User: An isoleucine in a loop of the target, a DUF6883 domain-containing protein from Skermanella, sits among phenylalanines from both chains of an antibody Fv.

Target: MNTVPNSHLAVVEESKIKEYLLSENHLTERNKSAYFRSFGFQADSSSIFSDALLLHLSTSNCISAASSEFGTKYIVKGPLLTPDGRNPQIKVVWFVARSTIIPRLVTAYPARGGQR

Starting Fv: VH: DVQLQESGPSLVKPSQTLSLTCSVTGDSVSKGFWSWIRKFPGNRLEYMGFVYYKGRTEYNPSLKSRISITRDTSKNQYYLDLNSVTTEDTATYYCANLIKGYWGQGTLVTVSA VL: DIVLTQSPATLSVTPGNSVSLSCRASQSIGDNLHWYQQKSHESPRLLIKYATSLESGIPSRFSGSGSGTDFTLSINSVETEDFGMYFCQQNYSVPFTFGGGTKLEIK

What else does the antibody touch?

Expert: Besides that residue, Ile101, the heavy chain meets target Ser99, Thr100 and Ile102, while the light chain meets target Pro5, Asn6 and Arg98. Numbering is sequential along each chain. Structures and effects of substitutions all come from computed predictions, not measurements.

User: Heavy-chain Glu58 grazes target His8 and Leu9, and light-chain Phe96 packs against Ile101. Does Glu58Asp/Phe96Tyr damage binding?

Expert: It does; predicted binding suffers. Asp58 hydrogen-bonds to His8 and rests on Leu9, and Tyr96 still meets Ile101, so the contacts don't explain the decline.

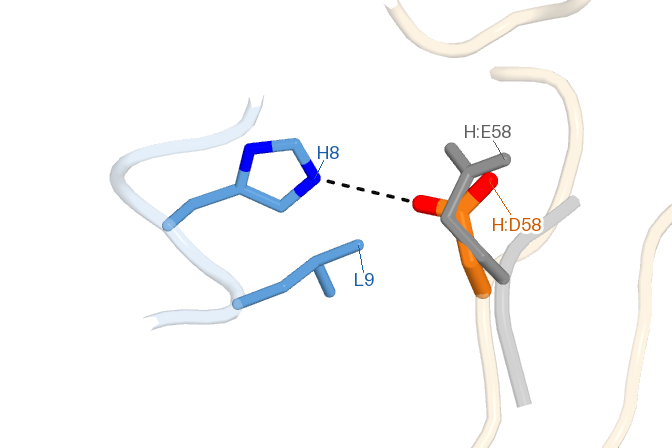
Heavy-chain Glu58Asp near target His8 and Leu9, with the old side chain gray, the new orange and target residues blue. Here and below, any dashes link polar atoms that lie close in one sampled model; the text goes by what most predictions agree on, which may be fewer bonds.

User: Light-chain Ser93 brushes target Asn6. What follows from Ser93Glu?

Expert: Probably no change in predicted engagement. Glu93 only skims Pro5 and Asn6, apparently adding little.

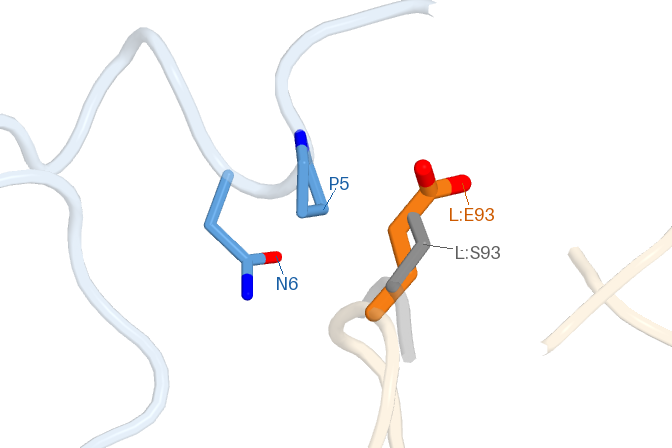
Light-chain Ser93Glu beside target Pro5 and Asn6.

User: How would light-chain Ser93Tyr, at that same marginal contact, change engagement?

Expert: It weakens modelled engagement, although Tyr93 packs against target Pro5. The ring may be awkwardly bulky here.

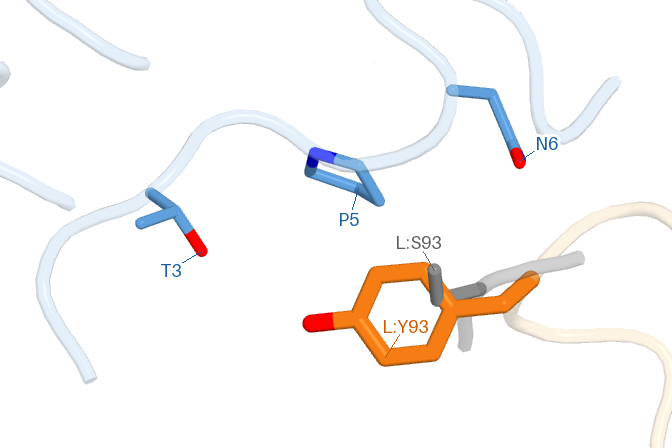
Light-chain Ser93Tyr with target Thr3, Pro5 and Asn6.

User: Does light-chain Ser93Pro retain, exceed or fall short of the parent sequence's binding?

Expert: It is predicted to fall short. Like serine, proline hardly reaches target Asn6, but its rigid backbone may suit this CDR-L3 loop poorly.

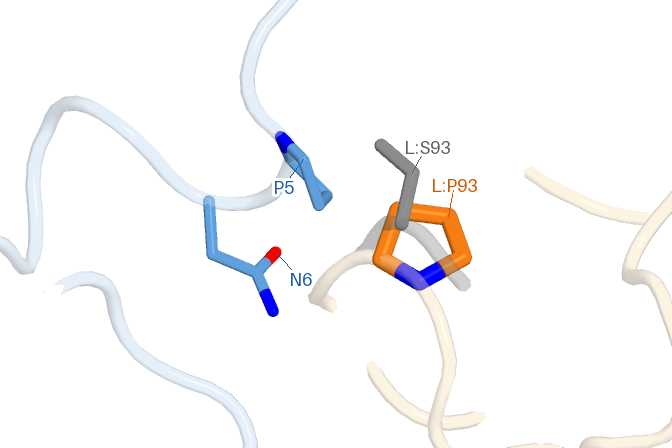
Light-chain Ser93Pro beside target Pro5 and Asn6.

User: Heavy-chain Tyr52 grazes target Leu9 and Ile102. Light-chain Tyr50 lies against target Arg98 and hydrogen-bonds to its backbone. Does Tyr52Arg/Tyr50Arg reduce the hold?

Expert: Yes, the predicted hold drops sharply, and no reliable bound arrangement emerges. Arg50 might repel Arg98, and Arg52 would bring charge to hydrophobic neighbors, but either could be responsible.

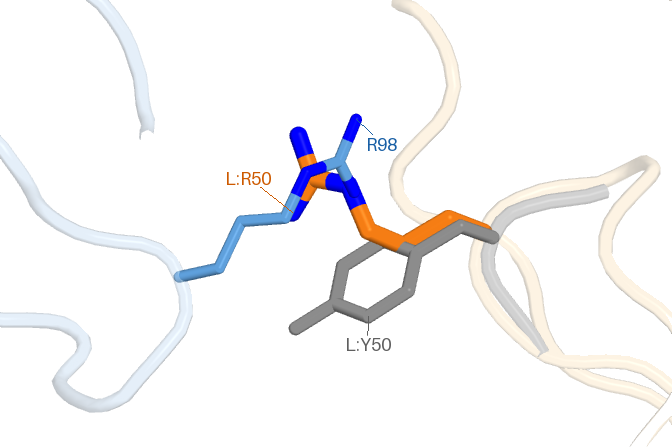
Light-chain Tyr50Arg near target Arg98, with the variant laid onto the parent's pose.

User: Light-chain Asn91 scarcely touches target Ile101. How would Asn91Leu fare?

Expert: Likely better in the predictions, so this variant becomes the parent sequence. Leu91 is just as peripheral, but heavy-chain Ile99 trades target Ser99 for Ile101, and light-chain Tyr92 gains a hydrogen bond to the target's Thr3 backbone. Leucine may help indirectly, by settling the nonpolar surroundings of Ile101.

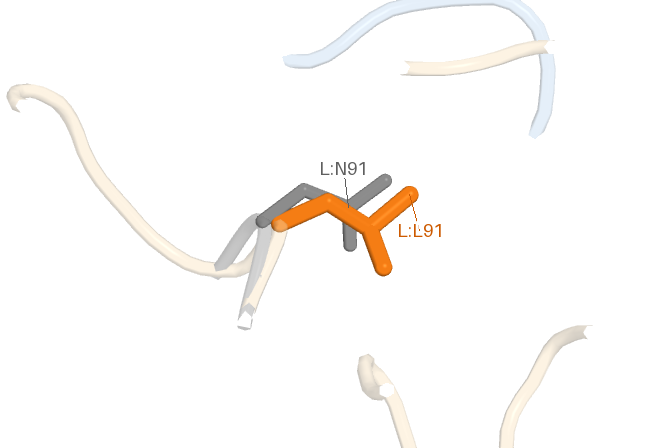
Light-chain Asn91Leu, with no target residue close enough to draw.

User: Light-chain Phe96 still packs against target Ile101. Does Phe96Tyr alone damage binding?

Expert: It doesn't; predicted binding is stable, and the parent stays. Tyr96 keeps Ile101 and hydrogen-bonds to target Asn6, while light-chain Val94 loses its bond there, perhaps an even exchange. This casts suspicion on heavy-chain Glu58Asp in the earlier pair, though the parent differs.

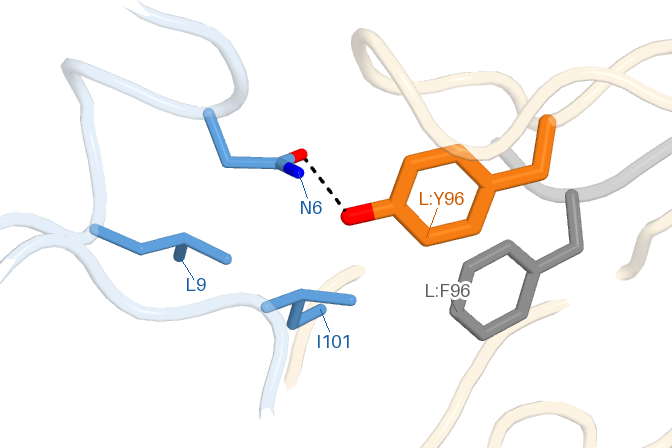
Light-chain Phe96Tyr with target Asn6, Leu9 and Ile101.

User: Heavy-chain Tyr52 now rests on target Ile102. What is the consequence of Tyr52Phe?

Expert: Probably weaker modelled engagement. Phe52 packs against both Leu9 and Ile102, but the bond from light-chain Tyr92 to target Thr3 disappears. The hydroxyl seems useful, though it makes no steady bond to the target in the parent.

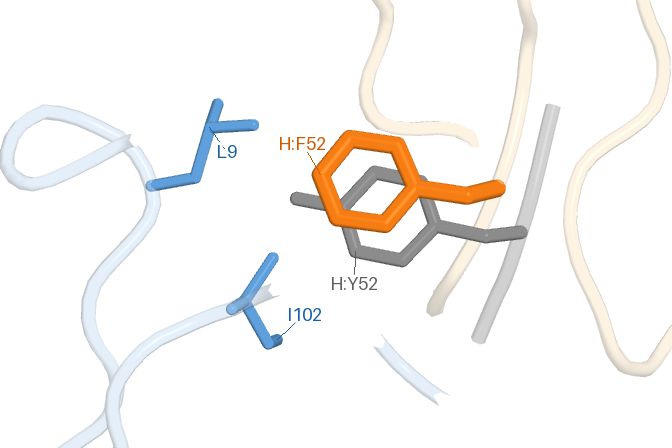
Heavy-chain Tyr52Phe with target Leu9 and Ile102.

User: Light-chain Ser93 skims target Pro5 and Asn6, and the backbone of Val94 hydrogen-bonds to Asn6. How would Ser93Gln/Val94Ser change engagement?

Expert: It weakens predicted engagement. Gln93 adds hydrogen bonds to Asn6 and Ser94 keeps the backbone bond, but heavy-chain Phe50 loses target Ile101 and the Thr3 bond goes. The new polar contacts may not repay those losses.

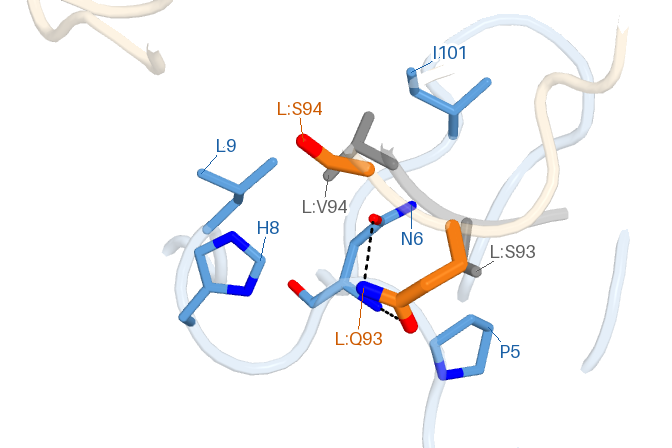
Light-chain Ser93Gln/Val94Ser with target Pro5, Asn6, His8, Leu9 and Ile101.

User: Light-chain Tyr92 covers target Pro5 and bonds to Thr3 and Asn6, while Phe96 meets Ile101. Does Tyr92Glu/Phe96Leu match the parent sequence?

Expert: It falls short in the prediction. Glu92 keeps only its backbone bond to Asn6, and Leu96 hardly reaches Ile101. Losing either ring's nonpolar surface could explain this.

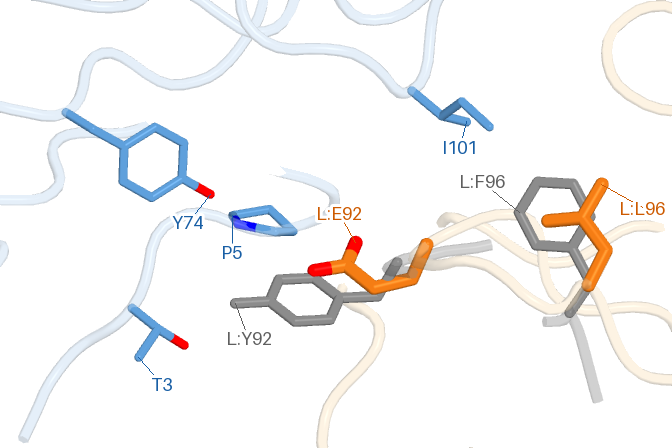
Light-chain Tyr92Glu/Phe96Leu with target Thr3, Pro5, Tyr74 and Ile101.

User: Light-chain Tyr50 engages target Arg98, and Val94 bonds to Asn6. Does Tyr50Trp/Val94Tyr loosen the hold?

Expert: Yes, the expected hold is reduced. Trp50 lies against Arg98 and Ile101 but lacks tyrosine's hydrogen bond. Tyr94 merely brushes Asn6 and His8, and heavy-chain Phe50 loses Ile101. Either larger side chain might disturb the fit.

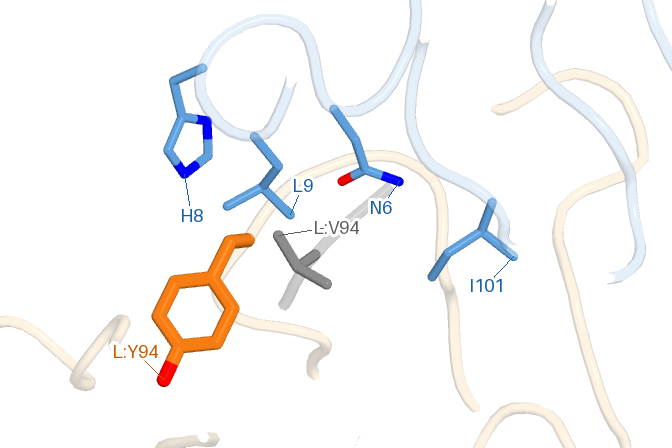
Light-chain Val94Tyr with target Asn6, His8, Leu9 and Ile101.

User: Heavy-chain Tyr53 has no consistent target contact, and light-chain Ser93 skims target Pro5 and Asn6. How would Tyr53Glu/Ser93Glu fare?

Expert: Likely better by prediction, and both substitutions enter the parent sequence. Glu53 forms a salt bridge with Arg104 on a target strand, while Glu93 stays marginal and the Thr3 bond is lost. Since Ser93Glu alone was neutral in the starting sequence, the new charge pair is the likelier cause.

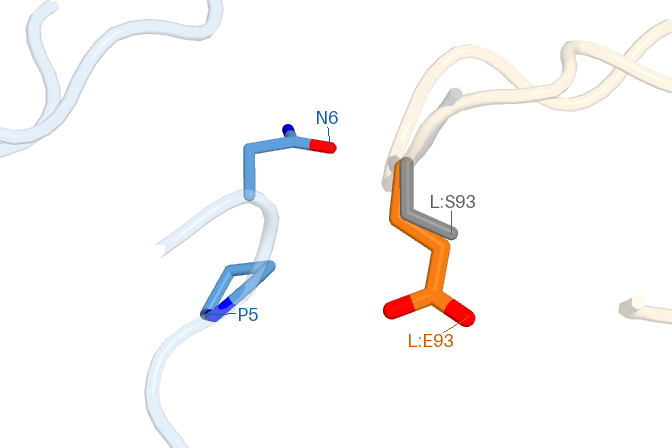
Light-chain Ser93Glu beside target Pro5 and Asn6.

User: Heavy-chain Glu58 now packs against target Leu9, and light-chain Glu93 grazes Pro5 and Asn6. Does Glu58Asn/Glu93Ala damage binding?

Expert: It does; computed binding suffers. Asn58 only brushes His8 and Leu9, Ala93 grazes Asn6, and heavy-chain Ile99 loses target Thr100. Both variants that shorten Glu58 fare worse, hinting that its length matters, but neither isolates it.

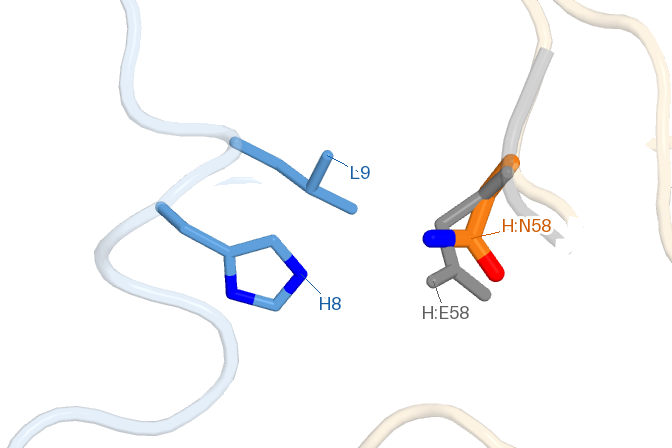
Heavy-chain Glu58Asn near target His8 and Leu9.

User: Light-chain Val94 retains its backbone bond to target Asn6. What follows from Val94Tyr alone?

Expert: Probably much weaker predicted engagement. Tyr94 scarcely touches Asn6 and His8, light-chain positions 92 and 94 both lose their Asn6 bonds, and heavy-chain Phe50 again loses target Ile101. The ring probably crowds the loop out of position.

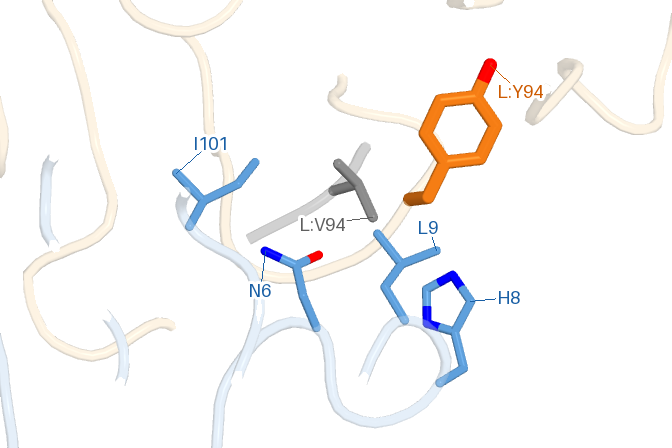
Light-chain Val94Tyr with target Asn6, His8, Leu9 and Ile101.

User: Heavy-chain Phe33 spans target Thr100, Ile101 and Ile102. How would Phe33Leu change engagement?

Expert: It leaves modelled engagement about unchanged, so the parent stays. Leu33 keeps only Ile101, but heavy-chain Tyr52 and light-chain Val94 gain contacts with target Leu9, which may compensate.

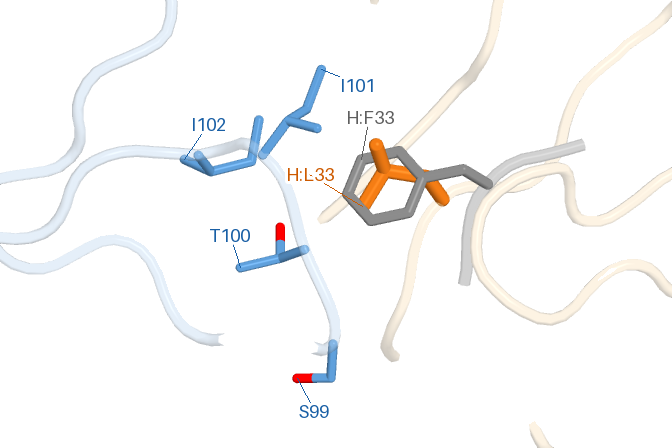
Heavy-chain Phe33Leu with target Ser99, Thr100, Ile101 and Ile102.

User: Which design is best overall?

Expert: The one carrying heavy-chain Tyr53Glu and light-chain Asn91Leu/Ser93Glu. It is predicted to bind far better than the start, with a confidently modelled interface.

Final Fv: VH: DVQLQESGPSLVKPSQTLSLTCSVTGDSVSKGFWSWIRKFPGNRLEYMGFVYEKGRTEYNPSLKSRISITRDTSKNQYYLDLNSVTTEDTATYYCANLIKGYWGQGTLVTVSA VL: DIVLTQSPATLSVTPGNSVSLSCRASQSIGDNLHWYQQKSHESPRLLIKYATSLESGIPSRFSGSGSGTDFTLSINSVETEDFGMYFCQQLYEVPFTFGGGTKLEIK

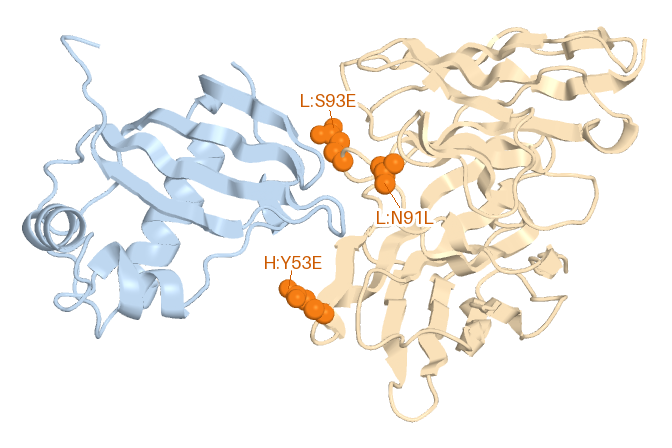
The final complex, with the target pale blue, the binder pale orange and side chains differing from the start as orange spheres.

User: What does this target want from a binder?

Expert: The predictions favor nonpolar packing around target Ile101, from heavy-chain Phe33, Phe50 and Ile99 and light-chain Phe96, with light-chain Leu91 nearby. Leucine is tolerated at heavy-chain 33, and tyrosine at light-chain 96. Heavy-chain Tyr52 and Glu58 cover target Ile102 and Leu9.

They also favor acids facing the target's arginines: heavy-chain Glu53 at Arg104, and light-chain Asp31, alongside Tyr50, at Arg98. Light-chain Tyr92 covers target Pro5 and, with a compact Val94, offers backbone hydrogen bonds to Asn6.

They disfavor tyrosine at light-chain 94, tyrosine or proline at light-chain 93, phenylalanine at heavy-chain 52, and arginines placed together at heavy-chain 52 and light-chain 50.